User: The target is a bacterial DUF4406 domain-containing protein, and the binder is a nanobody, each numbered sequentially along its chain.

Target: MKIYIAGKITKCLNFKAKFGAAEEKLCAEGHIVMNPAVLPGRFDFDDYMHICYAMIDVCDAVYFLDNWQDSRGAKLEMEYSIASGKMVLFEAMQAENLGNMMI

Starting nanobody: QVQLQESGGGLVQAGGSLRLSCAASGSLFSNDILGWYRQAPGKQRELVAAILPSGRTNYANSVKGRFTISRDNAANTVYLQMNSLKPEDTAVYYCNVLRRLSPNIIKIYWGQGTQVTVSS

The predicted pose of the binder on its target:
Amino acid sequence: MKIYIAGKITKCLNFKAKFGAAEEKLCAEGHIVMNPAVLPGRFDFDDYMHICYAMIDVCDAVYFLDNWQDSRGAKLEMEYSIASGKMVLFEAMQAENLGNMMI
Amino acid sequence: QVQLQESGGGLVQAGGSLRLSCAASGSLFSNDILGWYRQAPGKQRELVAAILPSGRTNYANSVKGRFTISRDNAANTVYLQMNSLKPEDTAVYYCNVLRRLSPNIIKIYWGQGTQVTVSS
């Protein structure tokens, strides 16, 4: 599958390592990975959301890191993934609780 | 696999009521999350109402007190009762199912949509 990685970047000291580790795991499983952590810094929040929604559009699934609920951007990407009918994958076992976490 | 088909949309005057139905061709699972969304022209699709496996319901602030989501497991159907309709409620209404495939995986099924038009 083509998979976009969603998780906390802002105020996350090791975000490149977390996204990189997820990318390595998913690539080893035979997936094509879209990793937004490689984007240059210092753009506006809305710029990143616009770019990242386009990245999600071309993917089959979105893989949510265990810290995604602490990220405004990743929570918006969850809403976008649902609206776009993307398969939702979790690093942690969170599928049972998704309704409680969003609603 | 589940296929979803909405019905019950139409034209109604402001202050009126409509009841939307969403029939599933496959079985609805007890742990599915069921929702109604709407999309007005030029806007993003937004959550209107959801019903959790526990039976707990949640609503968008714009519809609280006016709309009620419910499910009938024997009929494989989810409903949206819409009362006190306003022109701002005009949209295509979609039902969906969030289905847990594993502790780590959710698959999302969408209906085809039904038009609701509220005239002033």

Model: All structures and outcomes here are computed rather than measured, with effects on binding inferred from how well each predicted interface scores.

User: The first step is R56D+L98V+I105P. What happens?

Model: Predicted affinity decreases sharply, and no reliable complex emerges. In the parent, binder Arg56 hydrogen-bonds to target Asn100, while in CDR3 Leu98 rests on target Ile82 and Leu98, and Ile105 on target Met87 and Leu89. Proline could distort the backbone beside that target strand, but no mutation is isolated.

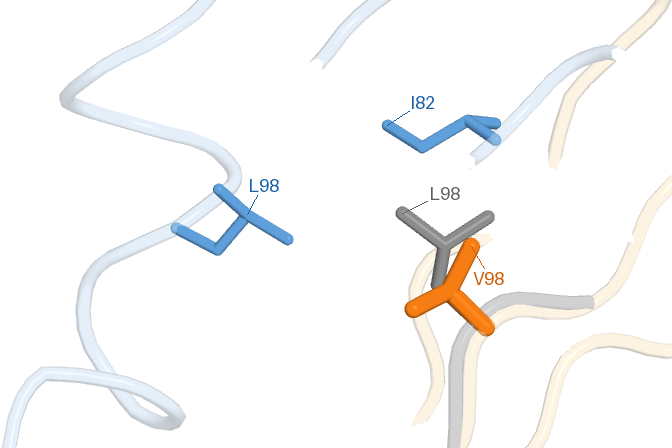
L98V near target Ile82 and Leu98, with the variant laid onto the parent's pose, the old side chain gray, the new one orange and target residues blue. In every panel, a dashed line is a polar contact in that particular model; only those that persist from model to model count as bonds in the text.

User: What about N58R+I106V?

Model: It ranks better and becomes the parent. In CDR2, the longer Arg58 keeps its contact with target Ile103 and adds a hydrogen bond to target Asn100. Binder Val106 gives up target Phe90 but retains Ala95, Leu98 and the backbone hydrogen bond to Val88. Either mutation could supply the gain.

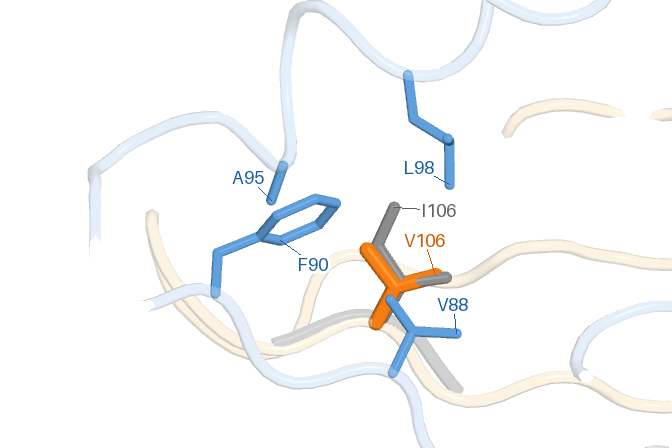
I106V with target Val88, Phe90, Ala95 and Leu98.

User: And N96L+I105V+V106G?

Model: This is a much poorer predicted binder, with no dependable pose. Binder Asn96 only grazes target Ile82, whereas Ile105 and Val106 lie along the target strand. Trimming both removes hydrophobic surface, and glycine may loosen the backbone pairing.

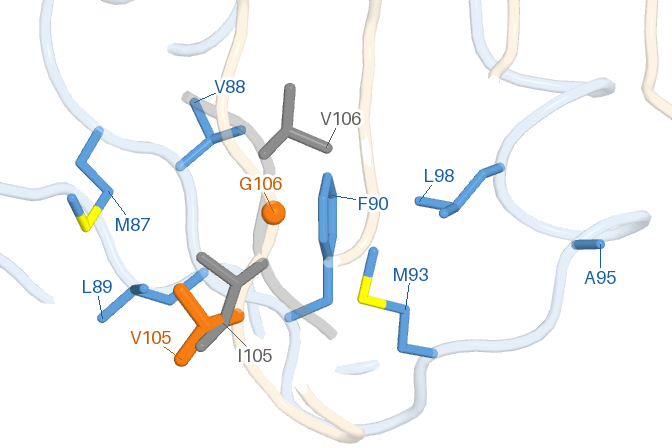
V106G and I105V with target Met87 to Phe90, Ala95 and Leu98.

User: How does L98W+R100Y+I105V fare?

Model: It underperforms badly in silico, leaving its placement uncertain. Binder Arg100 forms a salt bridge with target Glu96 that tyrosine cannot make, and tryptophan may crowd target Ile82 and Leu98. The shortened residue 105 is also a suspect.

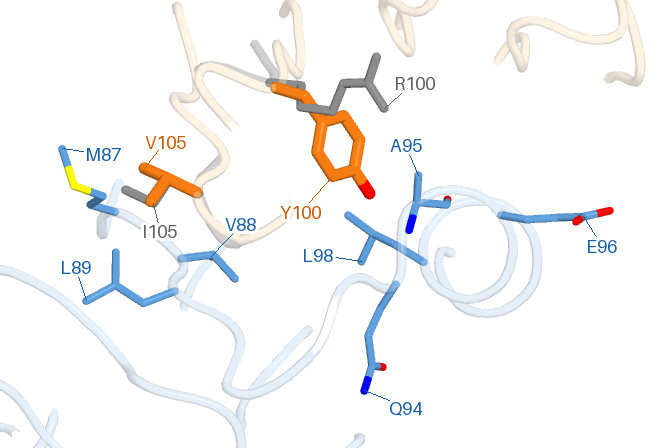
I105V and R100Y with target Met87, Leu89, Ala95 and Glu96.

User: What does V106M do alone?

Model: It ranks far worse, and the pose changes. Binder Met106 pairs its backbone with target Phe90 instead of Val88, and touches Phe90 and Ala92 instead of Ala95 and Leu98. The long side chain probably fits poorly where valine sits, shifting the strand pairing.

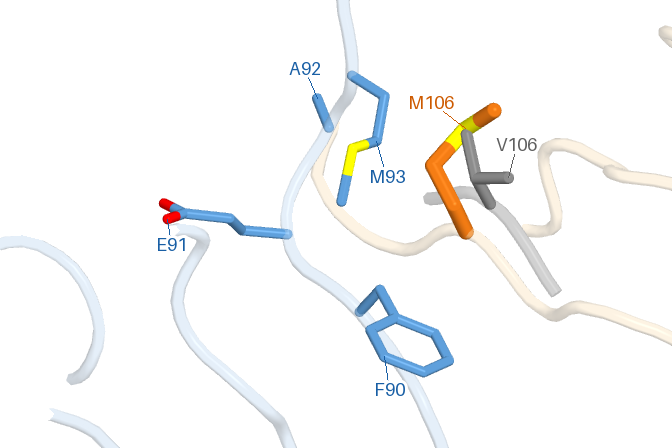
V106M with target Phe90 to Met93, the old binder laid onto the new pose.

User: Next is N104Y+I108S.

Model: Predicted affinity decreases. Binder Tyr104 keeps the backbone bond to target Phe90 and spreads over Glu91, Ala92 and Met93, but lacks asparagine's side-chain hydrogen bonds to the target backbone. Binder Ser108 only skims target Ile82, where isoleucine covers Ile82 and Gly85. The Leu98 residues of the two chains also separate, so the new ring contacts may not offset the losses.

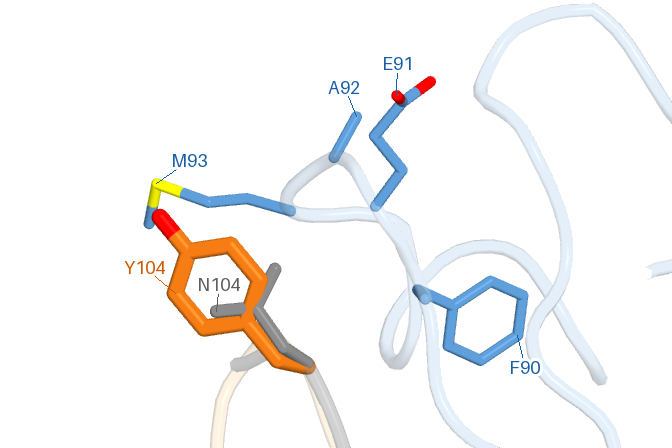
N104Y with target Phe90 to Met93.

User: What about S30D+P103G+V106I?

Model: It is a far poorer predicted binder and cannot be placed with confidence. Binder Ser30 has no steady target contact, and Ile106 restores the starting residue. That points tentatively to binder Pro103, which touches target Met93 and bonds through its backbone with Gln94 and Ala95. Glycine could make that segment too flexible.

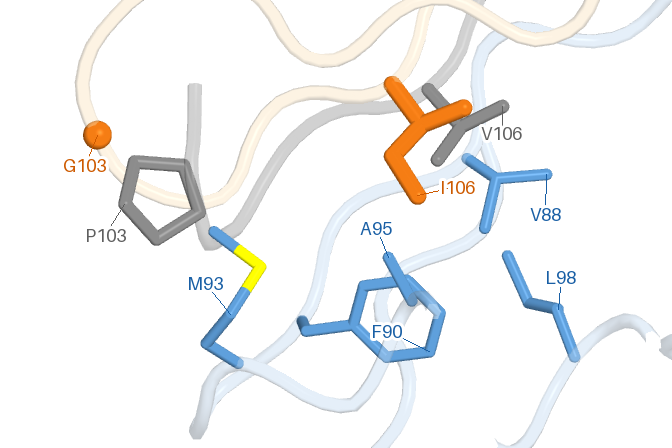
V106I and P103G with target Val88, Phe90, Met93, Ala95 and Leu98.

User: And I33L+Y59F?

Model: The pair ranks worse. In CDR1, residue 33 trades target Leu98 for Gly99, which offers no side chain to nestle against. Binder residue 59 loses its faint contact with target Ile103. Either loss might matter.

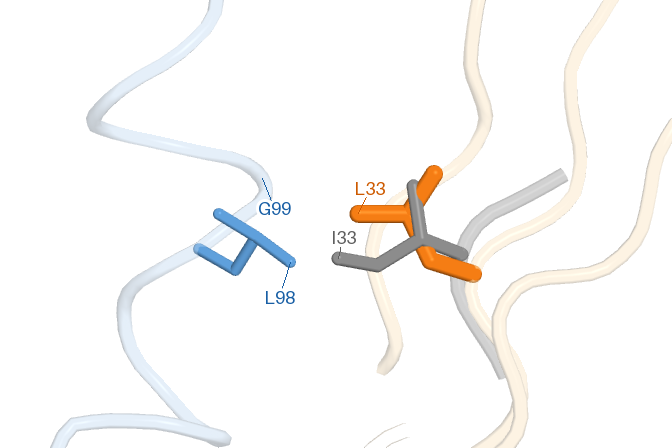
I33L with target Leu98 and Gly99.

User: How does R58L+S102V+P103T do?

Model: Predicted affinity decreases steeply. Binder Leu58 loses arginine's contacts with target Asn100 and Ile103 and only brushes Met102, while binder Val102 finds no steady partner. Binder Thr103 still touches target Met93, but the backbone bonds to Gln94 and Ala95 vanish. Neighbouring contacts go too, suggesting that proline helps hold the loop's shape.

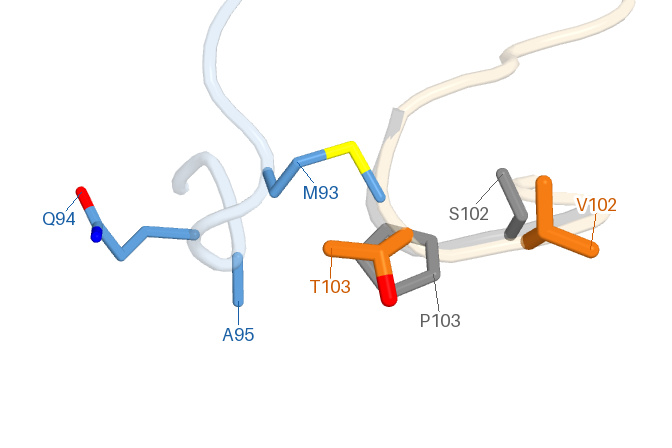
P103T and S102V with target Met93, Gln94 and Ala95.

User: What happens with R58D+I108V?

Model: It ranks much worse, with no trustworthy complex. Aspartate is shorter than binder Arg58, opposite in charge and probably unable to reach target Asn100. Binder Val108 offers less surface to target Ile82 and Gly85, though even serine there keeps a pose in step 6, making R58D the likelier cause.

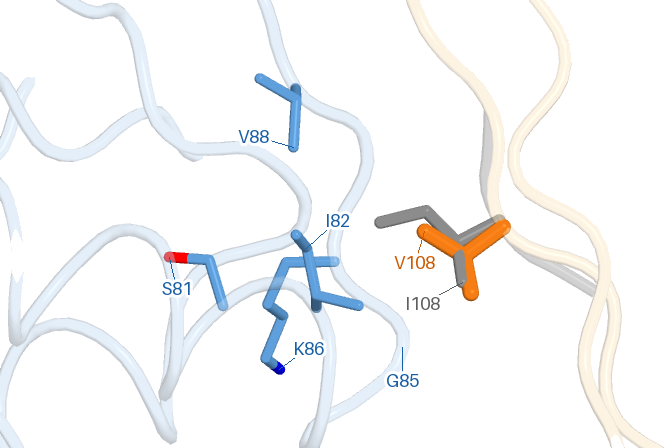
I108V with target Ile82, Gly85 and Val88.

User: And L98T alone?

Model: It underperforms heavily in silico, and the pose becomes unreliable. Binder Leu98 lies against the helical target residues Ile82 and Leu98. Threonine is shorter and more polar, so it probably covers this hydrophobic patch poorly.

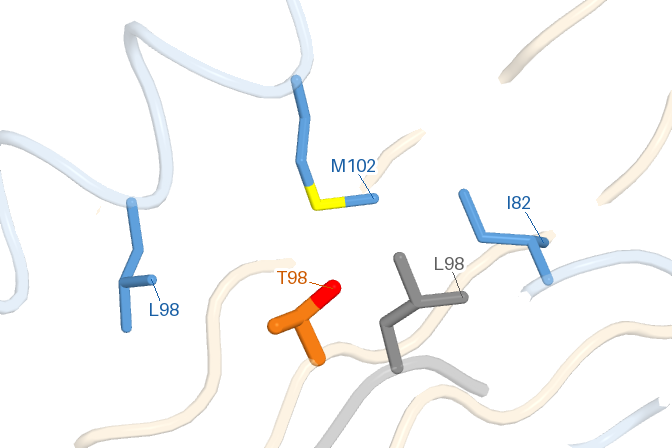
L98T with target Ile82, Leu98 and Met102.

User: What about R100A+N104Y+I108S?

Model: It outperforms the parent in silico, and all three mutations carry forward. Binder Ala100 still touches target Ala95 and Glu96, without the salt bridge, while Tyr104 and Ser108 behave as in step 6. Binder Ile33, Tyr37 and Leu52 gain target Gly99, Ala83 and Ile103, respectively, although binder Arg58 and Trp110 lose hydrogen bonds and the Leu98 residues part.

Only R100A separates this from step 6, so it makes the difference in this background. A small side chain may let the nanobody settle differently against the helices.

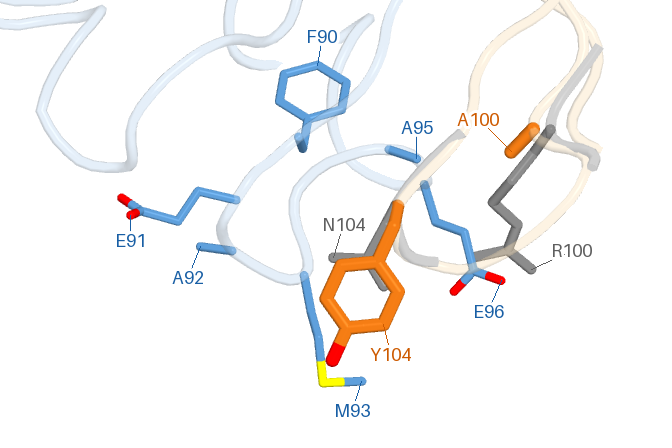
N104Y and R100A with target Phe90 to Met93, Ala95 and Glu96.

User: Next is L52Y+A100F.

Model: Predicted affinity decreases greatly. Binder Tyr52 adds target Leu98 and a hydrogen bond to the Met101 backbone. However, binder Phe100 sits against target Gln94 and Leu98 instead of Ala95 and Glu96, and binder Pro103 and Val106 both lose their hold on Ala95. The rings may push CDR3 out of position.

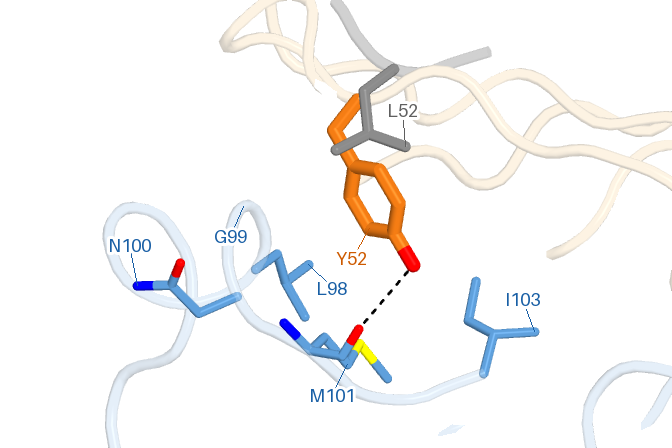
L52Y with target Leu98 to Met101 and Ile103.

User: And S102Y+Y104F+I105R?

Model: It is a much poorer predicted binder, without a credible pose. Binder Ser102 only grazes target Ala95 and Glu96, and residue 104 merely loses a hydroxyl. Putting charged Arg105 against hydrophobic target Met87 and Leu89 is a plausible cause, though it is not isolated.

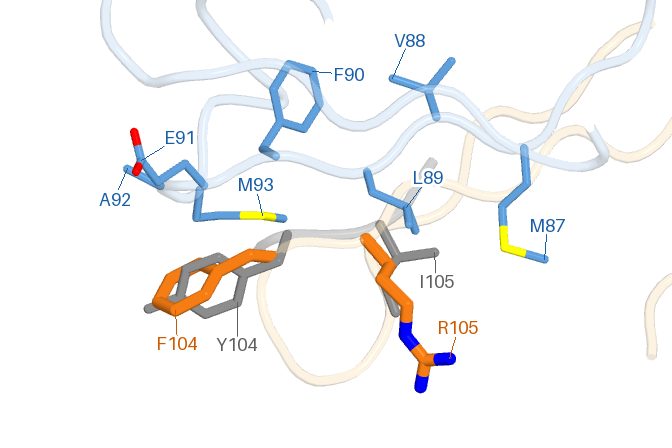
Y104F and I105R with target Met87 to Met93.

User: What does L52I do?

Model: Predicted affinity increases, making this the parent. Binder Ile52 touches target Gly99 and Ile103, just as leucine does. The gains lie nearby: binder Ile33 adds target Leu98 and Met102, and binder Leu98 adds Met102. Moving the side-chain branch may let these neighbours fit the helix more closely.

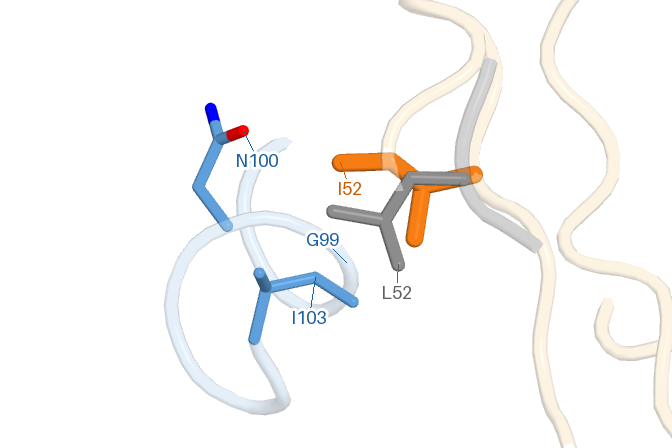
L52I with target Gly99, Asn100 and Ile103.

User: And V106E?

Model: It ranks far worse, and no convincing complex forms. Binder Val106 tucks against target Ala95 and Leu98, where a carboxylate would probably be costly to bury. Like methionine, glutamate is also longer and lacks the branching near the backbone that suits a strand.

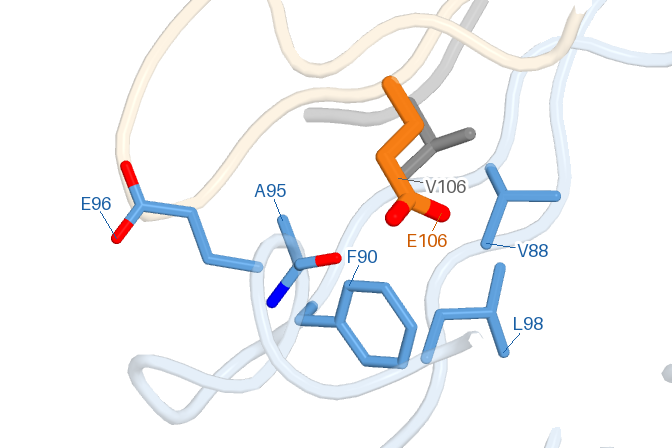
V106E with target Val88, Phe90, Ala95, Glu96 and Leu98, the variant laid onto the parent's pose.

User: How does I33F+Y104F fare?

Model: It underperforms by a wide margin in silico. Binder Phe33 keeps target Gly99 and Met102 but exchanges Leu98 for Ile103, and binder Trp110 leaves target Gly85. Binder Phe104 retains tyrosine's contacts. Losing target Leu98 echoes step 8, though the missing hydroxyl cannot be ruled out.

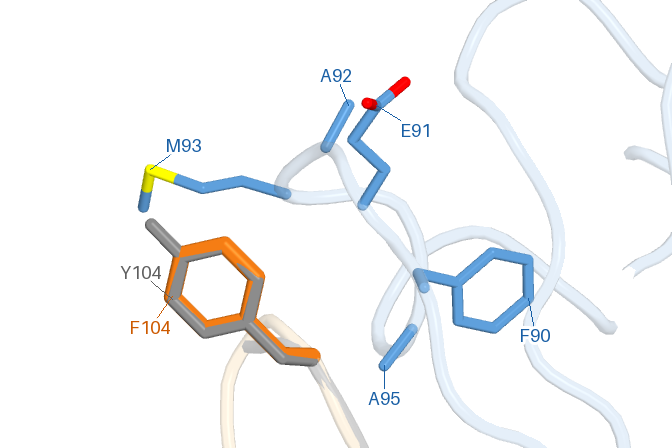
Y104F with target Phe90 to Met93 and Ala95.

User: What about I52L+A100R+Y104N?

Model: Restoring these starting residues gives a far poorer predicted binder. Binder Asn104 regains its hydrogen bonds to the target backbone, but Arg100 does not recover its salt bridge. Binder Leu52 loses target Ile103, Ile33 loses target Leu98 and Met102, and Tyr37 loses target Ala83. That looser fit probably outweighs the restored bonds and binder Trp110's renewed contact with target Ile82.

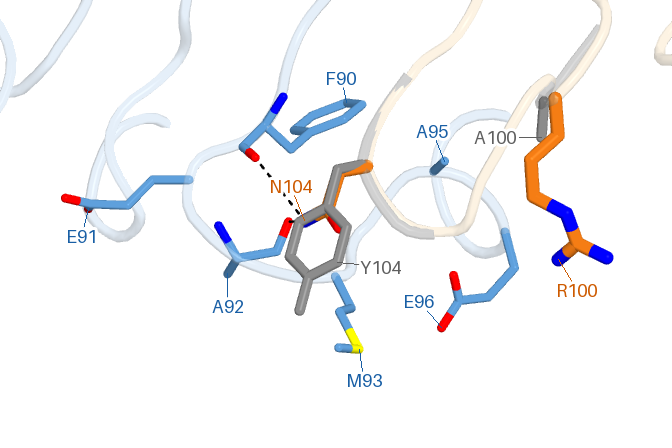
Y104N and A100R with target Phe90 to Met93, Ala95 and Glu96.

User: Which design is best overall, and what does this target want?

Model: The step 15 design, carrying L52I+N58R+R100A+N104Y+I106V+I108S, ranks far better than the start and has a confidently predicted interface.

Final nanobody: QVQLQESGGGLVQAGGSLRLSCAASGSLFSNDILGWYRQAPGKQRELVAAIIPSGRTRYANSVKGRFTISRDNAANTVYLQMNSLKPEDTAVYYCNVLRALSPYIVKSYWGQGTQVTVSS

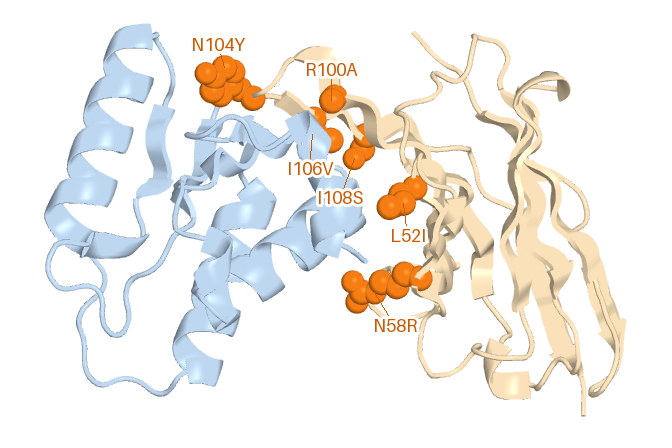
The whole final complex, with the target pale blue, the binder pale orange and side chains that differ from the start as orange spheres.

The predictions favor a CDR3 whose residues 103, 104 and 106 pair through their backbones with the target's Val88 to Ala95 stretch. They favor proline at binder 103, hydrophobic Ile105 over target Met87 and Leu89, and compact, branched Val106 against target Ala95 and Leu98. Binder Tyr104 and Ser108 succeed only alongside small Ala100, and their individual value is unresolved.

Against the target helices, the predictions favor aliphatic side chains: binder Leu98 on Ile82 and Met102, Ile33 on Leu98, Gly99 and Met102, and Ile52 on Gly99 and the nearby Ile103. Binder Arg58 supplies a long, positive group, which in the final model forms a salt bridge with target Glu79 and a hydrogen bond to the Met102 backbone. Framework Tyr37, Gln44 and Trp110 cover the target around Tyr80, Ala83 and Gly85.

The clearest things to avoid in the binder are methionine or glutamate at 106 and threonine at 98. With less certainty, because the mutations come in groups, the predictions also disfavor replacing Arg58, Pro103 or Ile105, and placing aromatic rings at 33, 52, 98 or 100.